Biochemist: The target is a nuclear transport factor 2 family protein from Bacillales, possibly a single domain of it.
Target sequence: MNQITSETIKTADTWVEFSNQKNLERLSAVTAEKLALEGPKGTGVINHQELGEWMKRANLKLTTIKRYARGQFIVLEQTGTWLNDDDSVKGTGIVFTVFKIADGKVTFLARYDHDKDKAFEVSGLSDEDRIKSEPL
Starting binder, a minibinder of 88 residues: MSLFYADIEFLSFEEVEAIFEELAAYLKGKPGAKEELAELERAKEEIARLLRRLERAGKRGSEEYRNVLEVLRYVLEAVVEIYEEYGP

Predicted complex (target, then binder):
């Protein structure tokens, strides 16, 4: 596995950890000043303030169960849990998160509910890019 | 081998947990699987906690419960895939 792919995985995992911690300062440090965000309404650009507003409202926890990565792109296959303000369960599901990483920072983010094929289309990755647990 | 994988979509919470624990115990003896297994164990514990919370709330028969259990079954399928890669 080359150095660029290794750095991509590390940055993506760090981003998810900081997002789960709701730590905007640390999350911003690993996010580009202008983050390209693809969603159901199309592609937009958000800054760190907008990212922080989303983080405070979403109350989402993501746990990664598989990674697919090559070069600057990574797809994370994750379980997601959405909680209400009183910590009751709002929902759960399988999410595929796509990141593009440059210079230790997330520059692109997309999430797809149970849609692996779309995540692979956006990232250019496939099942052959799956990262297995092995020492390097 | 195939005995553990039949009809995952129909397994109860207790059956999913039992199979997960059996496969995880096997995989802990395989050096190449440890990081993936640890992540799957974290996912399983999070989802199982939600199921137990729903049970305590009397929602075992609810659509919420069925949906959460489907996610747990998905996690079990991921463990089975690892087992097939590192197994016999």
């Amino acid at each position: 596995m080359n150095q660029i792919t290794s750095e991509t995985i590390k940055t993506a995992d760090t981003w998810v950890e900081f997002s789960n911690q709701k730590n905007l300062e640390r999350l911003s440090a690993v996010t580009a000043e202008k983050l390209a965000l693809e969603g159901p309404k199309g592609t937009g650009v958000i800054n760190h303030q907008e990212l922080g507003e989303w983080m405070k409202r979403a109350n989402l926890k993501l746990t990664t169960i598989k990674r697919y990565a090559r070069g600057q792109f990574i797809v994370l296959e994750q379980t997601g849990t959405w909680l209400n303000d009183d910590d009751s369960v709002k929902g759960t599901g399988i999410v595929f998160t796509v990141f593009k990483i440059a210079d230790g920072k997330v520059t692109f983010l997309a999430r797809y509910d149970h849609d692996k094929d779309k995540a692979f289309e956006v990232s250019g990755l496939s099942d052959e890019d799956r990262i297995k647990s092995e020492p390097l | 081998m195939s005995l553990f994988y039949a009809d995952i979509e129909f397994l109860s919470f207790e059956e999913v947990e039992a199979i997960f624990e059996e496969l995880a115990a096997y995989l802990k003896g395989k050096p190449g699987a440890k990081e993936e297994l640890a992540e799957l164990e974290r996912a399983k514990e999070e989802i199982a906690r939600l199921l137990r919370r729903l049970e305590r709330a009397g929602k075992r028969g609810s659509e919420e419960y069925r949906n959460v259990l489907e996610v747990l079954r998905y996690v079990l399928e991921a463990v089975v895939e690892i087992y097939e890669e590192y197994g016999p």
The structures here are all predicted, and each call of stronger or weaker binding rests on how the predicted interface scores, not on a measurement. The first mutant is E39D/Y74F. E39 is on the binder's helix 2 and Y74 on its helix 3. What happens?

Structural biologist: It is expected to be a weaker binder, so the parent sequence stays as it is. In the parent, E39 forms a salt bridge with the target's R67, while Y74 lies against the target's I65, E77 and I94 and hydrogen-bonds to E77. In the mutant, neither new side chain is placed with confidence. Phenylalanine lacks the hydroxyl and cannot keep the bond to E77, which may be part of the cost, but the two swaps came together and can't be separated.

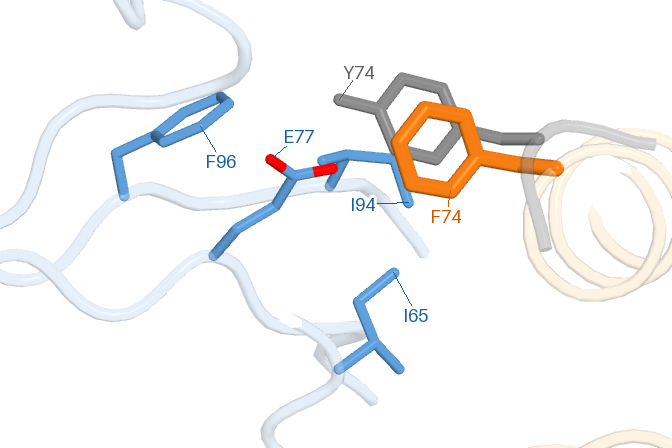
Close-up of Y74F, with the old side chain in gray, the new one in orange and the target's I65, E77, I94 and F96 in blue. Dashes in these pictures mark polar contacts in a single prediction; some don't hold up in repeat predictions, and the text doesn't count them.

Biochemist: Next is Y74H/A78M, both on helix 3. A78 sits near the target's K66 with only slight contact. Does histidine, still aromatic, serve at 74?

Structural biologist: This mutant comes out behind in the prediction, and the parent sequence is unchanged. Neither H74 nor M78 settles into a reliable position, so the tyrosine's contacts with I65, E77 and I94 can't be counted on any more. Histidine is smaller and more polar than tyrosine, which may suit the target's I65 and I94 less well. The methionine could also be to blame.

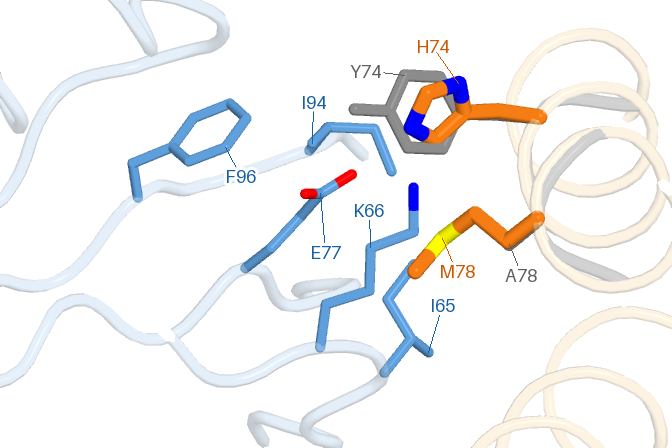
Close-up of Y74H and A78M, laid onto the earlier design's pose, with the target's I65, K66, E77, I94 and F96.

Biochemist: Then E35A/Y74T. E35 is on helix 2, just grazing the target's S133, and threonine is a much smaller replacement for the tyrosine.

Structural biologist: Again a weaker binder is expected, and the parent sequence stands. The model is unsure of both new side chains. Threonine has no aromatic ring to cover I65 and I94, a plausible reason for the drop, though the loss of E35's charge is mixed in with it.

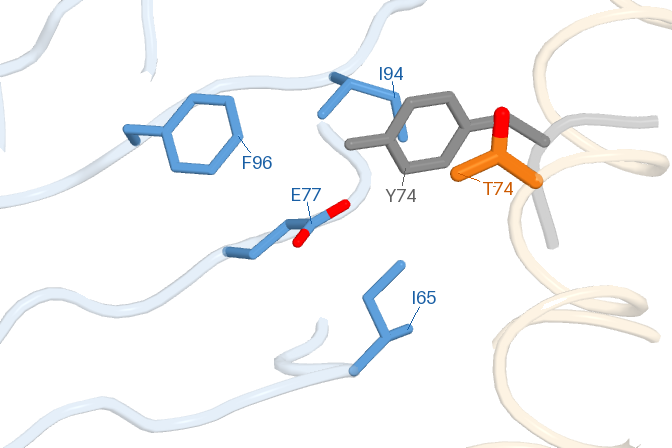
Close-up of Y74T, with the target's I65, E77, I94 and F96.

Biochemist: R42K is a single swap on helix 2, where R42 lightly touches the target's T63. The positive charge is kept.

Structural biologist: The prediction sees practically no difference, so the swap is not adopted. K42 rests more firmly against T63 than R42 did, yet that brings no gain. With the charge unchanged and the contact a small one, a neutral result is unsurprising.

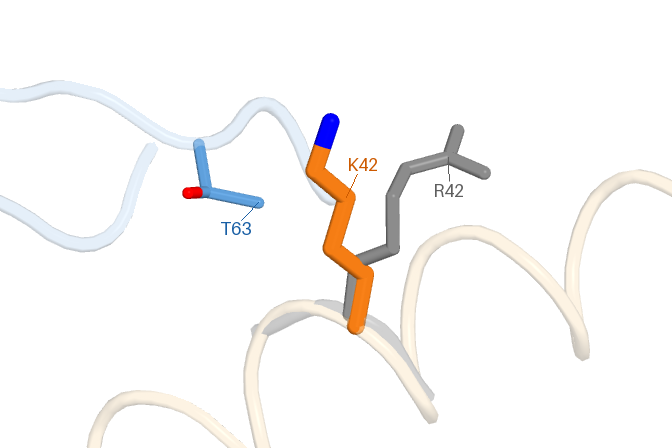
Close-up of R42K, with the target's T63.

Biochemist: E39K/I47V returns to the salt bridge with R67 and reverses the charge at 39. I47, also on helix 2, has a slight contact with the target's T81.

Structural biologist: That one falls behind in the prediction, and the parent sequence keeps both residues. Neither K39 nor V47 has a dependable position. Lysine puts a positive charge where the partner, R67, is also positive, so repulsion is a reasonable suspicion. The trimmed side chain at 47 may contribute too.

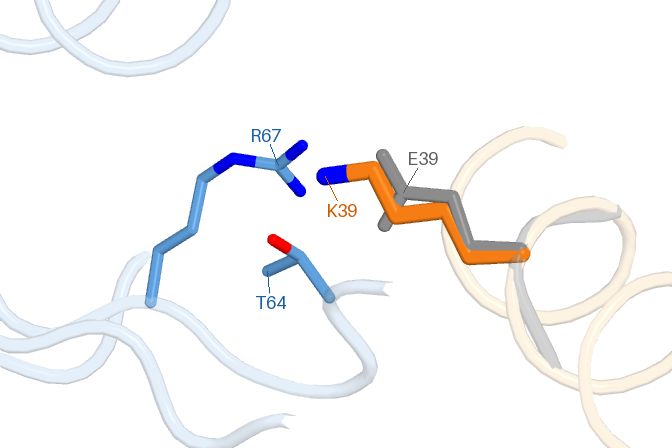
Close-up of E39K, laid onto the earlier design's pose, with the target's T64 and R67.

Biochemist: V68A is a single swap on helix 3. V68 lies against the target's T92, and alanine is smaller. What does the trimming do?

Structural biologist: It is expected to be a much stronger binder, and A68 joins the parent sequence. The valine's side-chain contact with T92 gives way to a hydrogen bond from the backbone of A68 to T92. Elsewhere, Y74 now also reaches the target's H114, and E85 on helix 3 gains a salt bridge with the target's K132. The likely reason is size: a smaller side chain may let the helix come closer to the target.

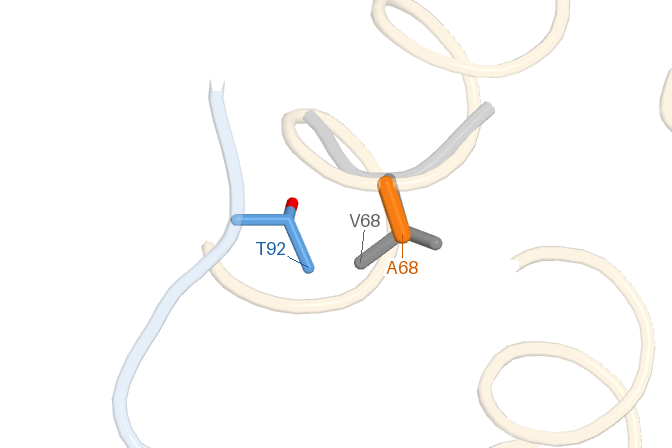
Close-up of V68A, with the target's T92.

Biochemist: Now R53Y. R53 is on helix 2, and its side chain hydrogen-bonds to the backbone of D87 in a target loop.

Structural biologist: The mutant drops far behind in the prediction, so R53 stays. Y53 finds no steady partner on the target. The change also spreads: L50 on helix 2 shifts from T81 to T92, and the backbone bond from A68 to T92 disappears. Tyrosine is uncharged and shaped quite differently from arginine, which probably explains why it doesn't replace the contact with the loop.

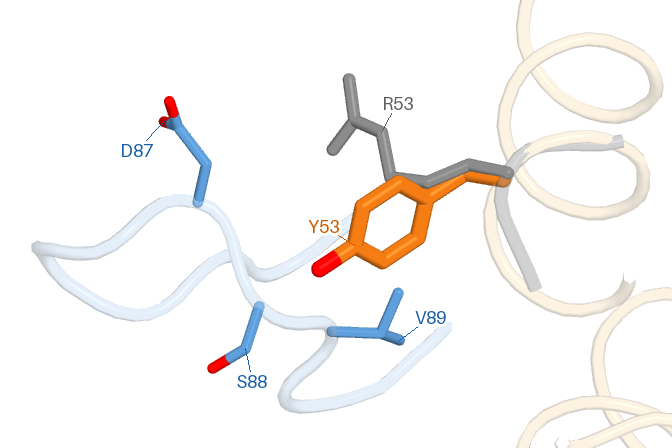
Close-up of R53Y, with the target's D87, S88 and V89.

Biochemist: V75N puts a polar side chain on helix 3, at a position that only brushes the target's T79.

Structural biologist: A much weaker binder is expected, and V75 is retained. N75 has no trustworthy placement. The valine's contact is too slight to account for so large a drop. Swapping a hydrophobic side chain for a polar one may disturb more than that one contact, but the contacts don't show how.

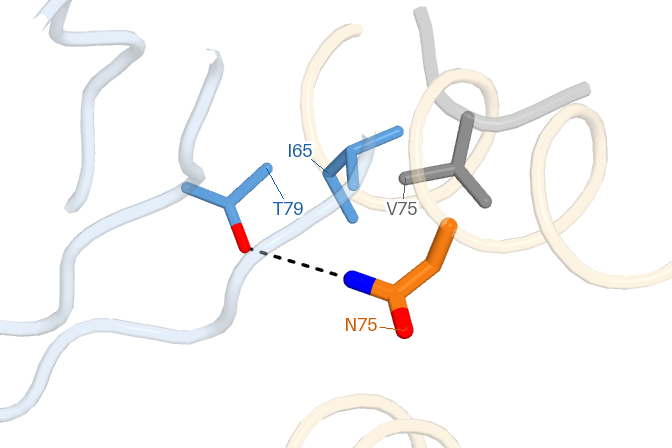
Close-up of V75N, with the target's I65 and T79.

Biochemist: E35N/A43Y changes two helix 2 residues. E35 now lies against the target's S133, and A43 sits against T63.

Structural biologist: It lands far behind in the prediction, and neither swap is kept. Both new side chains are poorly defined in the model. Tyrosine is far bulkier than alanine and may simply not fit beside T63, but the loss of charge at 35 happens in the same mutant, so the blame can't be assigned.

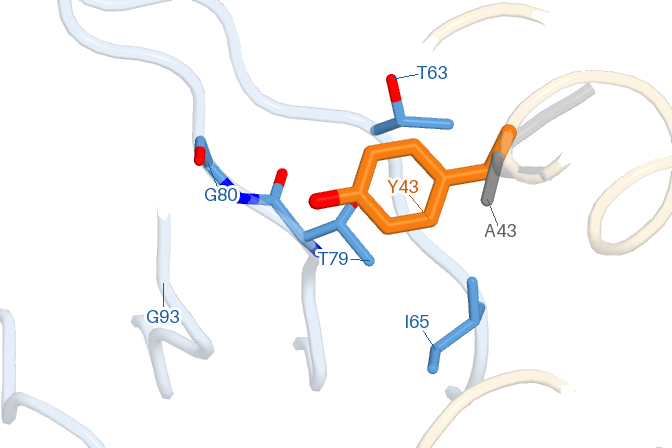
Close-up of A43Y, laid onto the earlier design's pose, with the target's T63, I65, T79, G80 and G93.

Biochemist: L40P/A43L stays on helix 2. L40 rests against the target's I65, and A43 receives a larger side chain again, this time an aliphatic one.

Structural biologist: This mutant, too, is expected to bind much more weakly, and the parent sequence doesn't change. Confidence is lost at both positions. Proline tends to break helices, and here it falls within one, so it is the natural suspect. The leucine at 43 may still add to the damage.

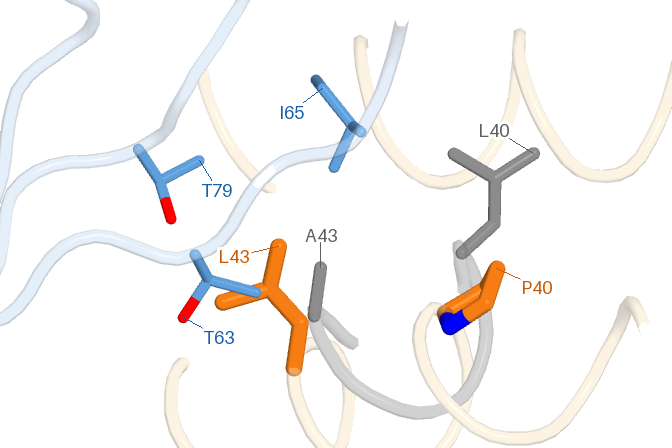
Close-up of L40P and A43L, with the target's T63, I65 and T79.

Biochemist: E81Q removes a charge on helix 3. E81 forms a salt bridge with the target's K66.

Structural biologist: The two come out level in the prediction, and E81 remains. Glutamine is close to glutamate in size and still hydrogen-bonds to K66, which may be enough. Further off there is a trade: E36 on helix 2 gains a hydrogen bond to the backbone of S133, while E85 loses its salt bridge with K132.

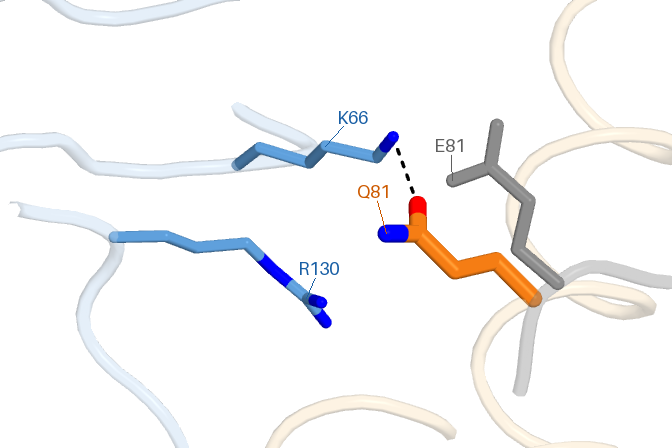
Close-up of E81Q, with the target's K66 and R130.

Biochemist: L40Y tests an aromatic side chain against I65, with no other swap alongside.

Structural biologist: It comes out behind in the prediction, so L40 stays. That is instructive, because on paper the contacts improve: Y40 still covers I65 and adds a hydrogen bond to the target's R130. The contacts don't explain the loss. Tyrosine's greater bulk is one possible cause.

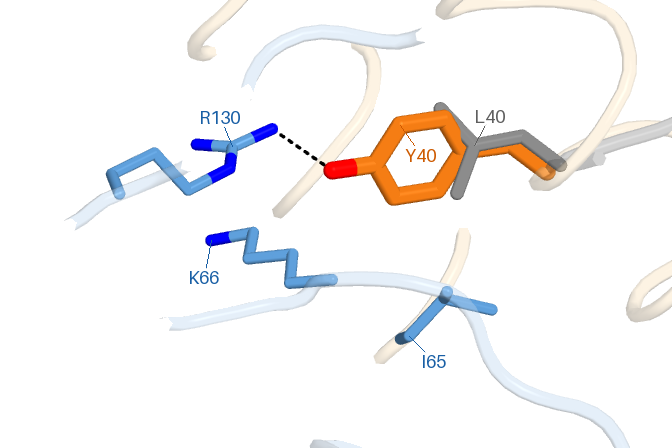
Close-up of L40Y, with the target's I65, K66 and R130.

Biochemist: L40I/Y74T pairs a mild change at 40 with the threonine seen earlier at 74.

Structural biologist: A far weaker binder is expected, and neither swap is adopted. I40 keeps its contact with I65. T74 keeps only I94, giving up I65, H114 and both contact and hydrogen bond with E77. The R53 bond to the D87 backbone and the A68 backbone bond to T92 also go, despite new hydrogen bonds from E36 to S133. The shrunken side chain at 74 looks the likelier cause, though the pairing leaves that unproven.

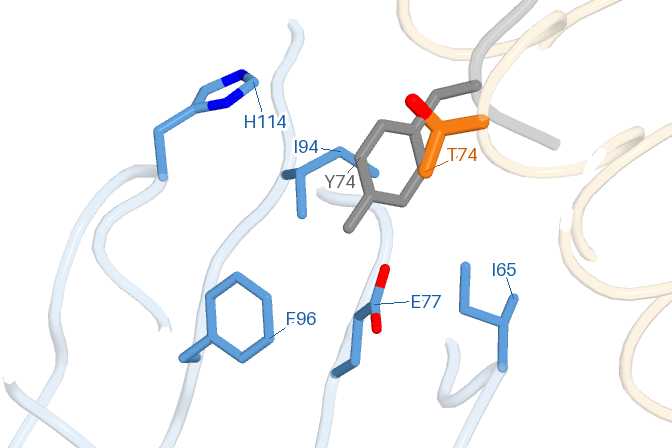
Close-up of Y74T, with the target's I65, E77, I94, F96 and H114.

Biochemist: E39Q/N67Q makes position 39 neutral and lengthens the side chain at 67. N67 is on helix 3, with a faint contact to T92.

Structural biologist: This mutant comes out ahead in the prediction, and both swaps enter the parent sequence. Q39 exchanges the salt bridge with R67 for a hydrogen bond. Q67 lightly touches the target's K90, G91 and T92, perhaps because it is longer. E46 on helix 2 gains a hydrogen bond to T63, while A43 loses its contact with T63 and E85 its salt bridge with K132. Which swap deserves the credit is unknown.

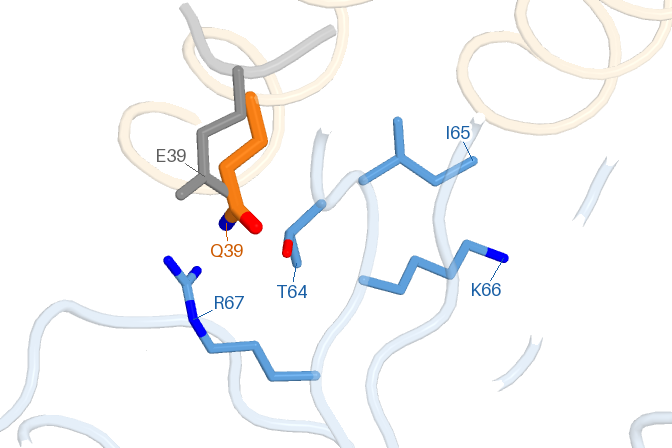
Close-up of E39Q, with the target's T64, I65, K66 and R67.

Biochemist: G32E/L50I changes two helix 2 positions. G32 has no steady contact with the target, and L50 lies against T81 and V89.

Structural biologist: A stronger binder is expected, and both swaps are carried forward. I50 holds the same two target residues as L50 did. E32 comes just within reach of K132, and E85 regains its salt bridge with that lysine. Added negative charge near a positive residue is a plausible benefit, but the mutant doesn't show which swap matters.

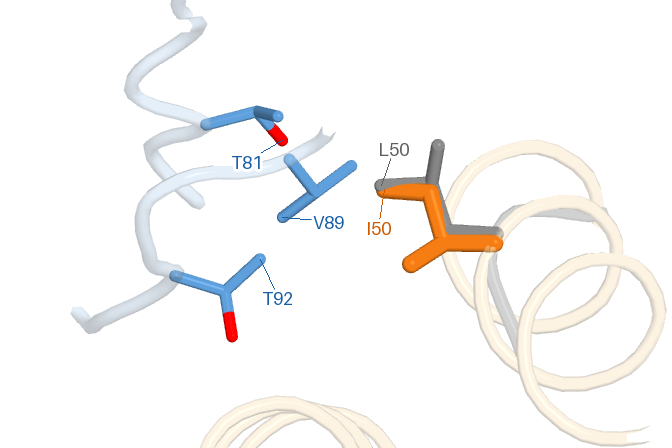
Close-up of L50I, with the target's T81, V89 and T92.

Biochemist: L40Y/V71H brings tyrosine back at 40 and adds histidine at 71 on helix 3, where V71 lies against the target's T79, T92 and G93.

Structural biologist: The prediction puts it far behind, and the parent sequence keeps L40 and V71. Neither new side chain is positioned reliably. L40Y alone already looked weaker. Histidine is larger and more polar than valine, so it may add to the harm, though it was never tried by itself.

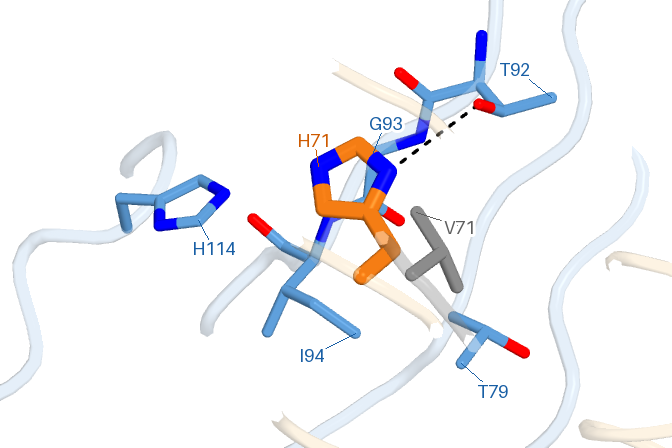
Close-up of V71H, with the target's T79, T92, G93, I94 and H114.

Biochemist: Y74Q finally changes the tyrosine on its own. Glutamine can still hydrogen-bond but has no ring.

Structural biologist: It is expected to be a much weaker binder, and Y74 stays. Q74 touches only I94; I65, E77 and H114 are all lost, along with the hydrogen bond to E77. E35 also loses its salt bridge with R67 and its contact with S133. R53 bonds to the D87 backbone here, but that doesn't rescue the mutant. The missing aromatic ring is the simplest explanation.

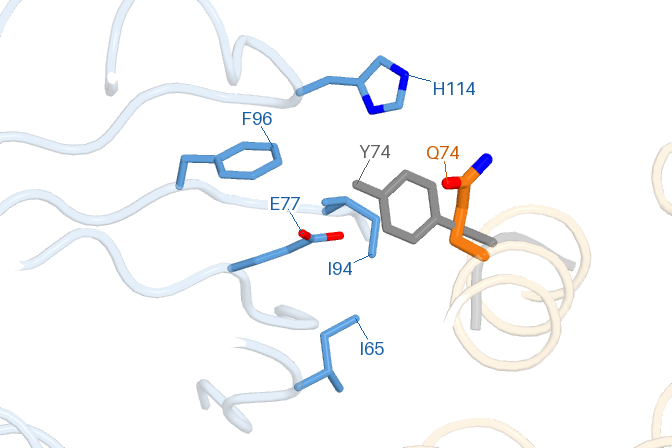
Close-up of Y74Q, with the target's I65, E77, I94, F96 and H114.

Biochemist: E46K reverses a charge on helix 2. E46 forms a salt bridge with the target's K61 and hydrogen-bonds to T63.

Structural biologist: The outcome is about even in the prediction, so E46 remains. K46 keeps the hydrogen bond to T63 and rests against it, but the salt bridge with K61 is gone, as is E35's with R67. Two lost salt bridges would suggest a weaker binder, and the contacts don't explain why none is predicted.

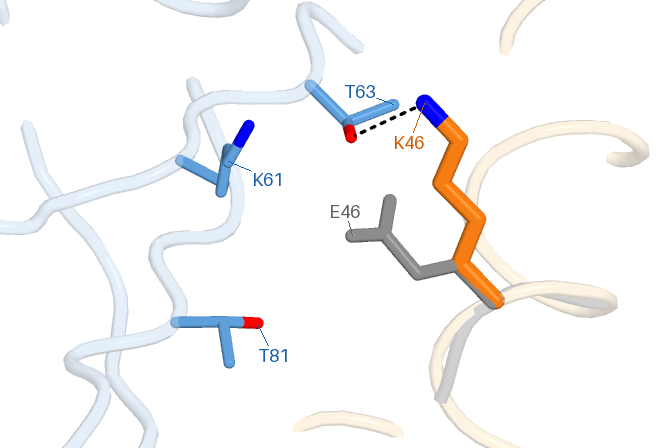
Close-up of E46K, with the target's K61, T63 and T81.

Biochemist: Which sequence stands at the end?

Structural biologist: The parent sequence carrying G32E, E39Q, L50I, N67Q and V68A. It is expected to be a far stronger binder than the starting design.
Final binder: MSLFYADIEFLSFEEVEAIFEELAAYLKGKPEAKEELAQLERAKEEIARILRRLERAGKRGSEEYRQALEVLRYVLEAVVEIYEEYGP

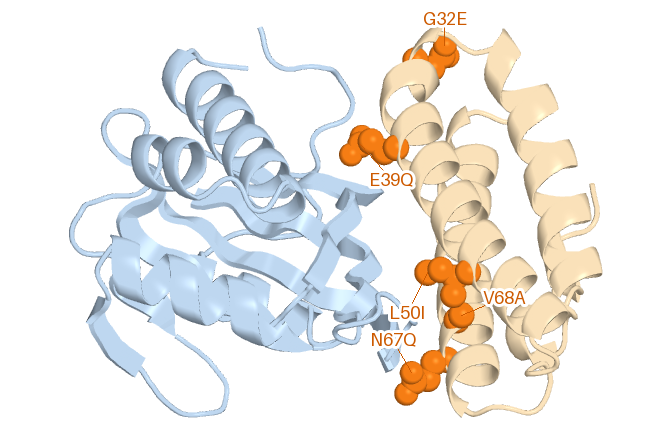
The whole final complex, with the target in pale blue, the binder in pale orange and the side chains that differ from the start as orange spheres.

Biochemist: So what does this target want from a binder?

Structural biologist: The predictions favor a tyrosine at 74 above all. It covers the target's I65, I94 and H114 and hydrogen-bonds to E77. Every mutant that replaces it looks weaker, and glutamine does so alone.

Beside it, they favor modest hydrophobic side chains: leucine at 40 against I65, valine at 71 against T79, T92 and G93, and isoleucine or leucine at 50 against T81 and V89. Tyrosine at 40 is worse even alone; the case against histidine at 71 is less certain, since it was only tried in a pair. V75 is also best left hydrophobic.

Facing T92, small wins: alanine at 68 is the clearest single gain. Position 43 probably needs to stay small too, though both larger side chains there came with other swaps.

Around the target's basic residues, K66, R67, R130 and K132, the predictions favor acidic or neutral polar side chains. E36 and E85 pair with R130, and E85 with K132 as well. Position 81 accepts glutamate or glutamine. Glutamine at 39 belongs to a winning pair, while lysine there belongs to a losing one. Charge isn't decisive everywhere, as 46 tolerates either sign. One blemish remains: E35 pairs with R67 but sits close to the target's E134, which is also negative.

Finally, keep R53. Tyrosine there is much worse, even though the final model shows no firm contact for the arginine. And avoid proline within helix 2, bulk where the helices sit close to the target, and small or non-aromatic replacements for Y74.